# Mutating a nanobody against a Mur ligase-like protein

The target is a bacterial Mur ligase-like protein, or possibly one domain of it.

Target sequence: MIRRKLKEIEKMAKGFNLAEEYEEIYIEGISTDSRSIKKGQLFITLIGENFNGHNFLEKAIENGAIATLWAKSEPIPPLDFPIIARCRILQLA

Starting nanobody: DVQLVESGGGLVQPGGSLRLSCAASESIAGVDRLAWYRQGPGEQRELVAVIFRYGNTIYADSVKGRFTISRDNAKNMVYLLMSNLRPEDTAVYYCNRTKYGPWGQGTQVTVSS

The two are predicted to dock like this:
């Protein structure tokens, strides 16, 4: 299980947009599947031919996500929620 | 404009417990985010805990496992249950939707033997 500060994840992803007050918050694992999110996890959005993970943020939050790693090419939701925007689209094969 | 009034602070010994309350002037049922912050002597105000509309919670690492944030939408209340209190938890505690204010007077928690 990954236990990382959001600030570290932002650096590793070469990301931005993380509000300063969330920098010292730890996530307790990651998931790319909004339906299987466990409490405390980071939701990582993926895009495939017929699938866009960015459409499932609300479901991920409902299931226990506390942060998301989000493609900068997608509209960043105006939520006061930990969102790390990244330059690279992660795709589902 | 939702006004938030903190209460429930006090003087406790190390290892003790307190429950802080935050009374809202209007319905909080549709409020996406409510949080507790604290400011210790000579320190910057820091995030302690957040509760989102769906019940997800975030805690500062220093309080995780000891503090529990909750909300009661029917009573328009937000709570912070603090257990196993330590001297470093001494601070004025504030309830707010965001870090930008406006801030209430807060409620003082002092942990001292």
């Amino acid at each position: 299980m990954i236990r990382r500060k959001l600030k570290e994840i932002e650096k590793m992803a070469k990301g931005f947009n993380l509000a300063e007050e969330y920098e010292e918050i730890y996530i307790e694992g990651i998931s790319t599947d909004s339906r299987s999110i466990k409490k405390g996890q980071l939701f990582i959005t993926l895009i495939g031919e017929n699938f866009n993970g960015h459409n499932f943020l609300e479901k991920a939050i409902e299931n226990g996500a506390i942060a998301t790693l989000w493609a900068k090419s997608e509209p960043i939701p105006p939520l006061d929620f930990p969102i790390i925007a990244r330059c690279r689209i992660l795709q589902l094969a | 404009d939702v006004q938030l009034v903190e209460s429930g602070g006090g003087l406790v010994q190390p290892g003790g417990s307190l429950r802080l309350s935050c009374a809202a002037s209007e319905s909080i049922a549709g409020v996406d985010r409510l949080a507790w912050y604290r400011q210790g002597p000579g320190e910057q105000r820091e995030l302690v805990a957040v509760i989102f509309r769906y019940g997800n919670t975030i805690y500062a690492d220093s309080v995780k496992g000891r503090f529990t944030i909750s909300r009661d939408n029917a009573k328009n209340m937000v709570y912070l249950l603090m257990s196993n209190l330590r001297p470093e938890d001494t601070a004025v505690y504030y309830c707010n939707r965001t870090k930008y204010g406006p801030w209430g007077q807060g409620t003082q928690v002092t942990v001292s033997s």

The site has a hydrophobic patch formed by target Ile25, Ile66, Phe81 and Pro82, along with Tyr22 and several acidic residues, including Glu21, Glu58 and Asp80. Numbering runs sequentially along each chain and follows no antibody scheme.

All structures and outcomes here are computed predictions, not laboratory measurements. Each step mutates the parent, meaning the best nanobody so far.

## Step 1: R33L and Y59F

Binder Arg33, in CDR1, forms salt bridges with target Glu21 and Asp80 and a hydrogen bond to Tyr22. Binder Tyr59, in CDR2, grazes target Ile25. The modelled interface deteriorates sharply, leaving no reliable pose. Losing the positive charge between the carboxylates is the likelier cause.

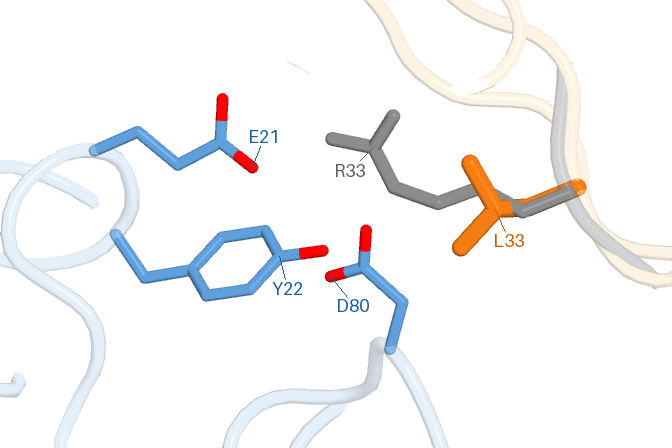
R33L overlaid on the parent's pose, with the old side chain gray, the new one orange, and target Glu21, Tyr22 and Asp80 blue. Only one of the repeated predictions is pictured each time, with dashes for its possible hydrogen bonds; the text follows the consensus of the predictions, so the two can differ.

## Step 2: F52N, R53K and I58L

In CDR2, Phe52 rests on target Phe81, Arg53 pairs with target Glu58, and Ile58 sits against target Ile25, Ile66 and Pro82. The modelled interface deteriorates, so the parent stays. Lys53 keeps the salt bridge, but Asn52 only brushes target Ile61 and Leu58 misses target Pro82. New contacts nearby apparently cannot repay the lost hydrophobic packing.

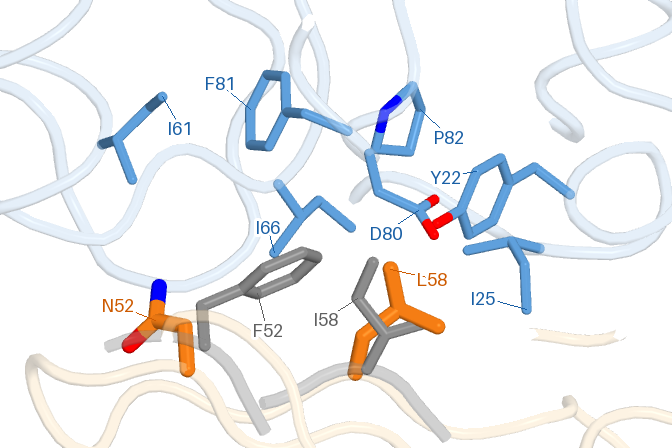
I58L and F52N, with target Ile25, Ile61, Ile66, Phe81 and Pro82.

## Step 3: I58N and R97H

Binder Ile58 lies on the hydrophobic patch, while Arg97, in CDR3, hardly reaches target Asp80. This pair makes the modelled interface deteriorate. Asn58 gains a hydrogen bond to the backbone of target Tyr26 but loses Pro82, and binder Leu47 leaves target Tyr22. An amide probably suits this nonpolar surface poorly.

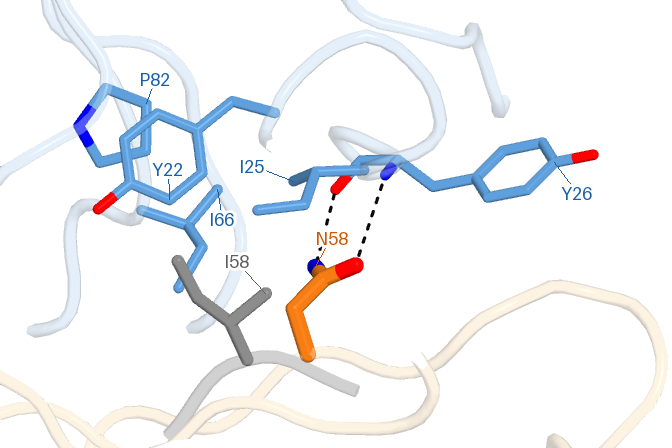
I58N, with target Tyr22, Ile25, Tyr26, Ile66 and Pro82.

## Step 4: Y54I, T57S and T98I

Binder Tyr54, in CDR2, hydrogen-bonds to target Glu58 and leans on Glu62. The binder's Thr57 and Thr98 skim target Ile66 and Asp80, respectively. The modelled interface deteriorates badly, and placement becomes uncertain. Isoleucine offers those glutamates no polar partner, which may contribute.

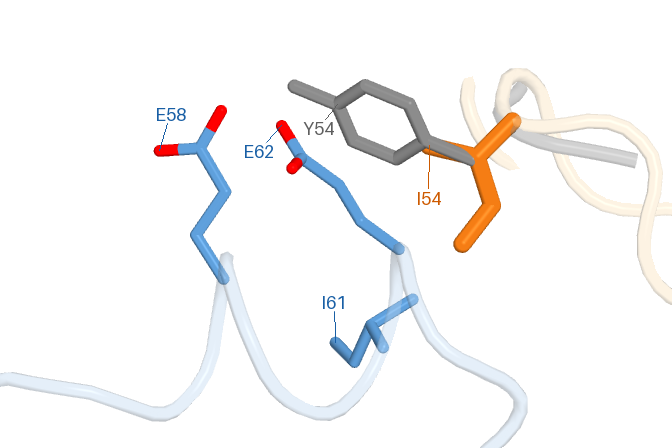
Y54I overlaid on the parent's pose, with target Glu58, Ile61 and Glu62.

## Step 5: Y54K and Y59F

Binder Tyr54 faces target Glu58 and Glu62, and binder Tyr59 lightly touches target Ile25. A large deterioration follows, with no dependable model of the complex. Lysine looks compatible with glutamates, so the contacts do not explain this.

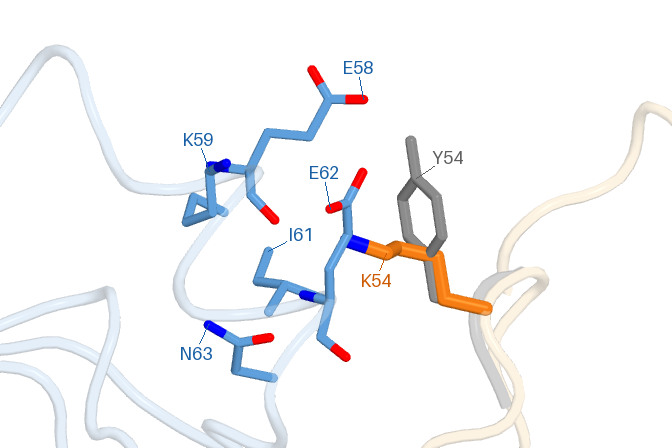
Y54K overlaid on the parent's pose, near target Glu58, Lys59, Ile61 and Glu62.

## Step 6: F52I, I58F and T98I

Binder Phe52 and Ile58 cover the hydrophobic patch, and Thr98 just reaches target Asp80. The modelled interface deteriorates severely and the pose is unresolved. Swapping the CDR2 side chains preserves their hydrophobicity, so shape may matter, although T98I could also be responsible.

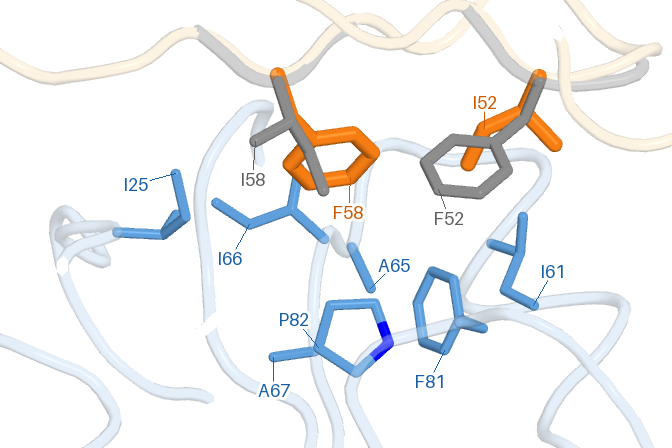
I58F and F52I overlaid on the parent's pose, with target Ile25, Ile66, Phe81 and Pro82.

## Step 7: F52T and N56W

Binder Phe52 contacts target Phe81. Asn56, also in CDR2, lies against target Gly64 and hydrogen-bonds to the backbone of Ala65. The modelled interface deteriorates steeply, without a trustworthy pose. Threonine may be too small for its place, or tryptophan too bulky.

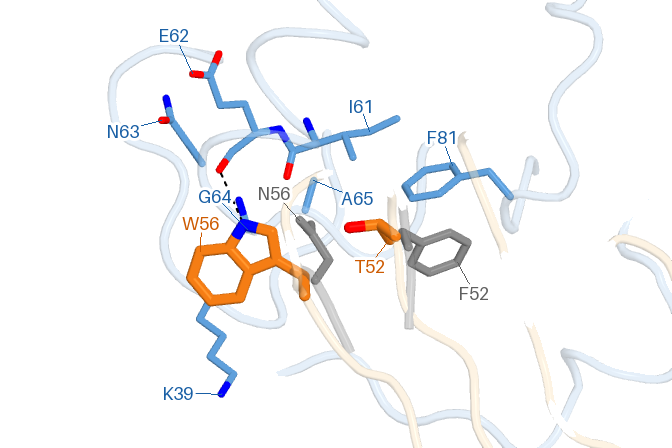
N56W and F52T, with target Ile61, Gly64, Ala65 and Phe81.

## Step 8: N56P, T98S and K99P

Binder Asn56 meets target Gly64 and Ala65. In CDR3, Thr98 grazes target Asp80 and Lys99 lies along target Glu21. Deterioration is again large, and new contacts cannot be assigned. The prolines remove backbone donors and could distort both loops.

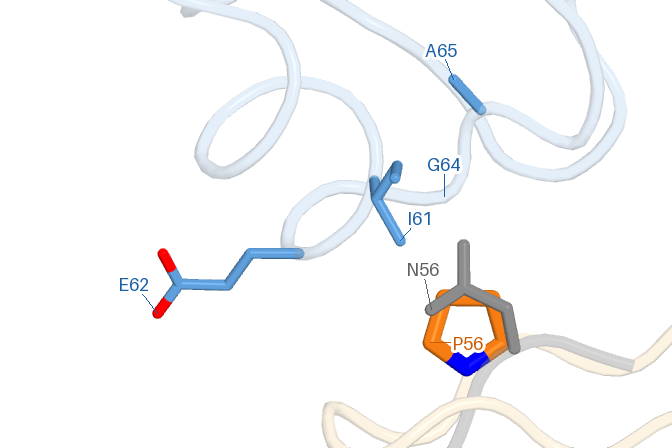
N56P, with target Ile61, Glu62, Gly64 and Ala65.

## Step 9: Y54K and K99N

Binder Tyr54 engages target Glu58 and Glu62, and binder Lys99 touches target Glu21. The modelled interface deteriorates greatly, so the starting design remains the parent. With no reliable pose, the loss of the ring cannot be separated from the loss of the CDR3 charge.

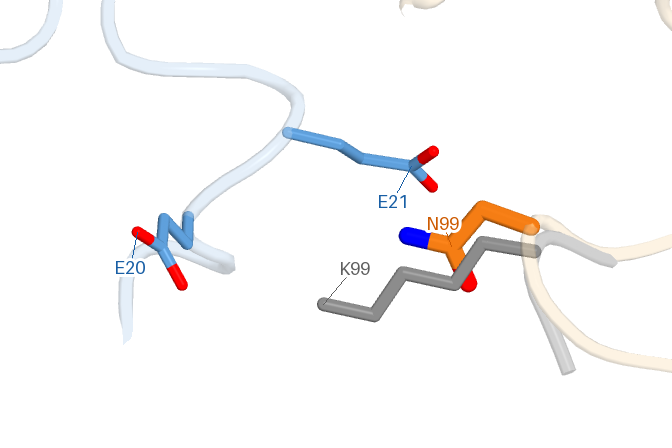
K99N overlaid on the parent's pose, with target Glu20 and Glu21.

## Step 10: D32W, R33K and N56L

In CDR1, Asp32 has no lasting target contact, while Arg33 bridges target Glu21 and Asp80. Binder Asn56 bonds to the backbone of target Ala65. The modelled interface improves, and this variant becomes the parent.

Trp32 covers target Leu79 and Asp80 and hydrogen-bonds to the latter's backbone. Lys33 preserves arginine's contacts. Leu56 trades the hydrogen bond for packing across target Gly64, Ala65, Ile66 and Phe81, and binder Lys99 gains a salt bridge to target Glu20. Burying more nonpolar surface while keeping the charge pairs probably explains the gain, though no single mutation can claim it.

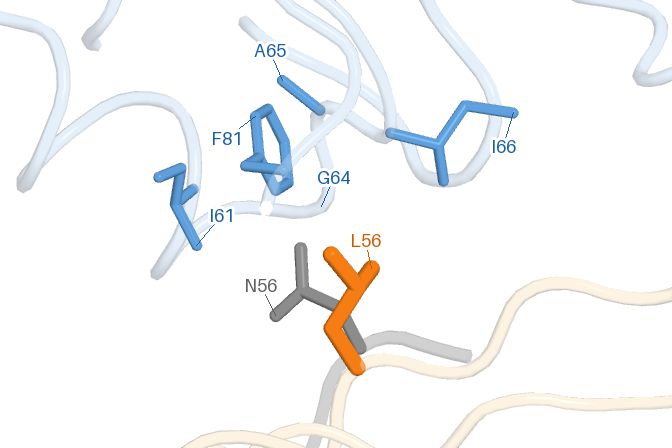
N56L, with target Ile61, Gly64, Ala65, Ile66 and Phe81.

## Step 11: Y54K and G101A

Binder Tyr54 still bonds to target Glu58 and touches Glu62, while Gly101, in CDR3, makes no persistent contact. The modelled interface deteriorates sharply and placement is unreliable. Losing the ring may matter, or alanine may restrict a backbone conformation that glycine allows.

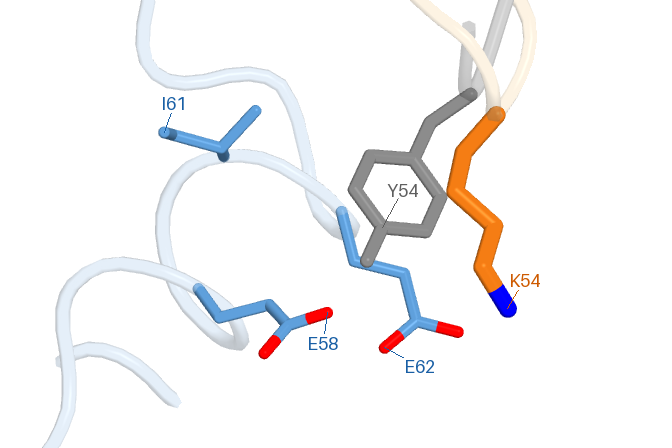
Y54K, with target Glu58, Ile61 and Glu62.

## Step 12: W32Y, K33H and F52Y

Binder Trp32 covers target Leu79 and Asp80, Lys33 pairs with target Glu21 and Asp80, and Phe52 meets target Phe81. The result is a severe deterioration with no settled pose. Histidine is mostly neutral, so, as with R33L, the missing charge is a reasonable suspect.

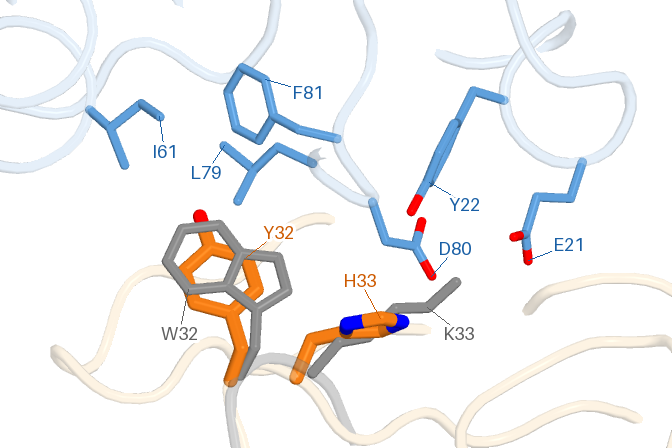
W32Y and K33H overlaid on the parent's pose, with target Glu21, Tyr22, Leu79 and Asp80.

## Step 13: I58V and K99A

Binder Ile58 contacts target Ile25, Ile66 and Pro82, and binder Lys99 reaches target Glu20 and Glu21. The modelled interface deteriorates heavily, leaving the pose in doubt. Trimming both side chains probably costs packing and charge complementarity together.

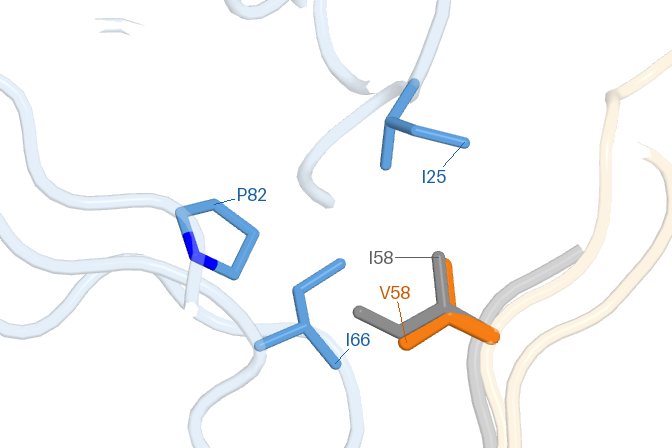
I58V, with target Ile25, Ile66 and Pro82.

## Step 14: F52V, Y54P and I58V

Binder Phe52 and Ile58 occupy the hydrophobic patch, with Tyr54 bonded to target Glu58. Here too the modelled interface deteriorates greatly, and no credible pose emerges. The valines may cover too little of the patch, and proline may reshape CDR2.

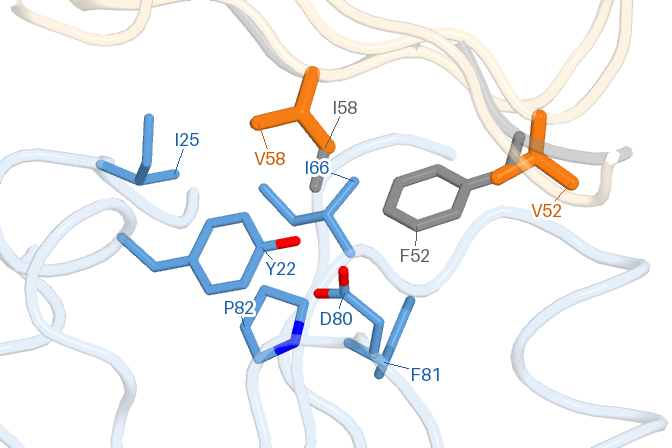
I58V and F52V overlaid on the parent's pose, with target Ile25, Ile66, Phe81 and Pro82.

## Step 15: Y54K and T98K

Binder Tyr54 contacts target Glu58 and Glu62, whereas binder Thr98 has no stable partner on the target. The modelled interface improves, and both mutations carry forward. Lys54 forms salt bridges with those glutamates, while Lys98 makes no lasting contact.

The salt bridges cannot be the whole explanation, because Y54K accompanies large losses in steps 5, 9 and 11, the last on this same parent. Its companion mutations seem decisive. Lys98 might add longer-range attraction to an acidic site, or the earlier companions might have been harmful in those combinations.

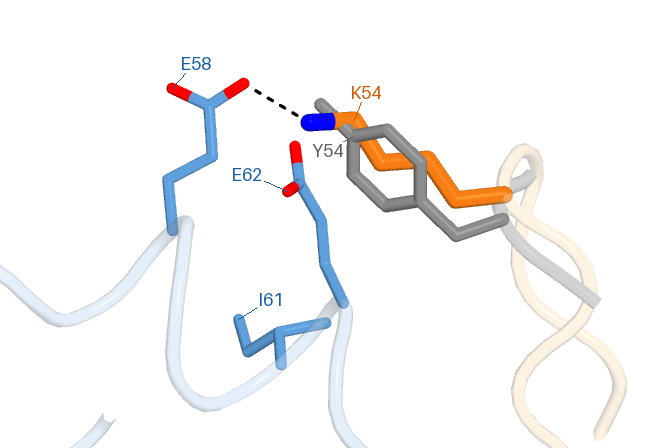
Y54K, beside target Glu58, Ile61 and Glu62.

## Step 16: L56I, Y59H and Y100F

Binder Leu56 nestles against target Gly64, Ile66 and Phe81. The binder's Tyr59 and CDR3 Tyr100 brush target Ile25 and Glu20, respectively. The modelled interface deteriorates sharply. Ile56 contacts target Ile61 in place of leucine's partners, His59 still grazes target Ile25, and Phe100 has no steady contact. Branching nearer the backbone may keep residue 56 off the patch.

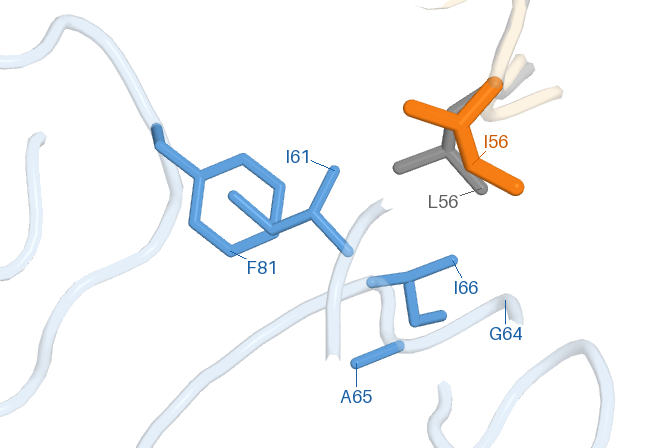
L56I, with target Ile61, Gly64, Ala65, Ile66 and Phe81.

## Step 17: F52L, I58A and K99V

Binder Phe52 and Ile58 pack against the hydrophobic patch, and Lys99 against target Glu21. Deterioration is severe, and the nanobody cannot be placed with confidence. Smaller side chains probably leave the patch poorly covered.

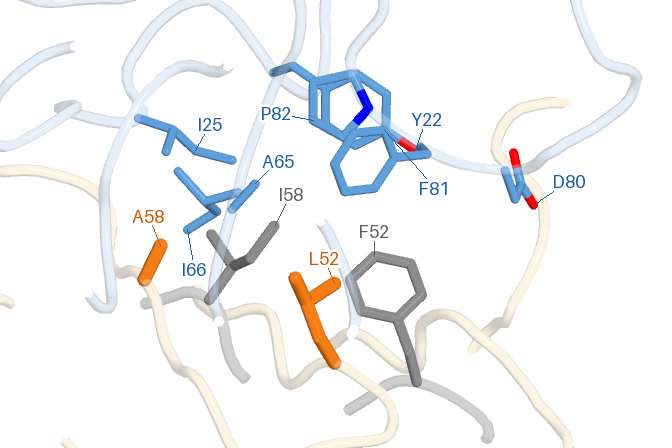
I58A and F52L, with target Ile25, Ile66, Phe81 and Pro82.

## Step 18: Y59F and Y100N

Binder Tyr59 and Tyr100 make only glancing contact with target Ile25 and Glu20, respectively. The modelled interface improves, and both mutations are kept. Phe59 still skims target Ile25, and Asn100 has no lasting contact, so the contacts do not explain the gain. Y59F also appears in the losses of steps 1 and 5, so it is not clearly helpful alone.

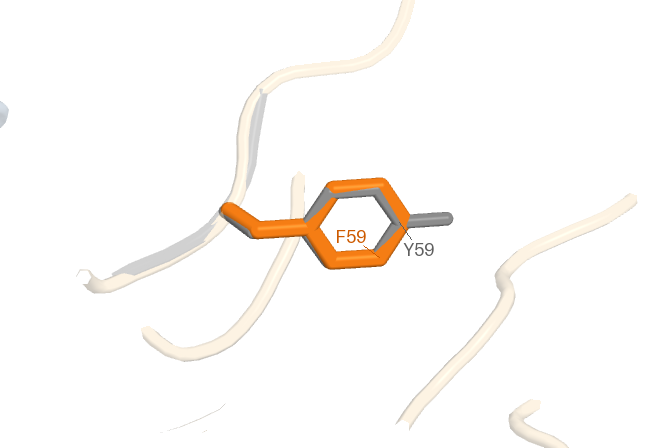
Y59F, with no target residue near enough to be drawn.

## What the target favors

The best design comes from step 18 and carries D32W, R33K, Y54K, N56L, Y59F, T98K and Y100N. Its modelled interface is confident and greatly improved over the start.

Final nanobody: DVQLVESGGGLVQPGGSLRLSCAASESIAGVWKLAWYRQGPGEQRELVAVIFRKGLTIFADSVKGRFTISRDNAKNMVYLLMSNLRPEDTAVYYCNRKKNGPWGQGTQVTVSS

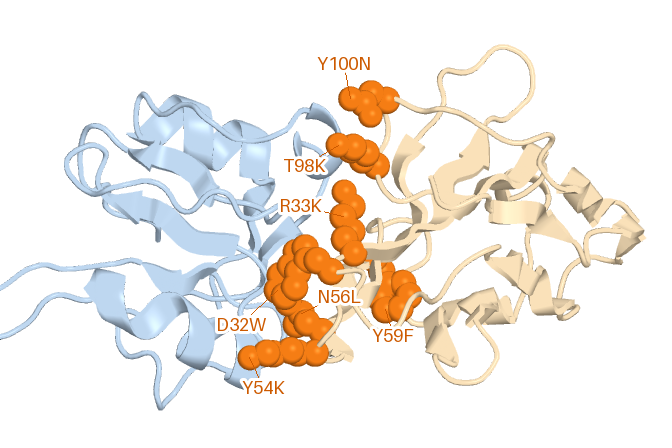
The final complex, with the target pale blue, the binder pale orange, and side chains that differ from the start as orange spheres.

The predictions favor closely fitted hydrophobic side chains in CDR2: Phe52 on target Phe81, Leu56 on target Gly64, Ile66 and Phe81, and Ile58 on target Ile25, Ile66 and Pro82. Binder Trp32 extends the packing to target Leu79 and Asp80.

Around that core, they favor positive charge facing the target's acids: lysine or arginine at binder position 33 for Glu21 and Asp80, lysine at 99 beside Glu21, and, depending on the accompanying mutations, lysine at 54 for Glu58. Framework residues Tyr37, Leu47, Asp61 and Lys64 contact target Glu21, Tyr22, Arg3 and Glu28, respectively, but are never varied.

Because every step combines mutations, lessons about single positions remain inferences. With that caution, the predictions argue against removing the binder's charge at 33, shrinking or reshaping 52 and 58 or making them polar, using isoleucine at 56, replacing Lys99, and putting proline into the contacting loops.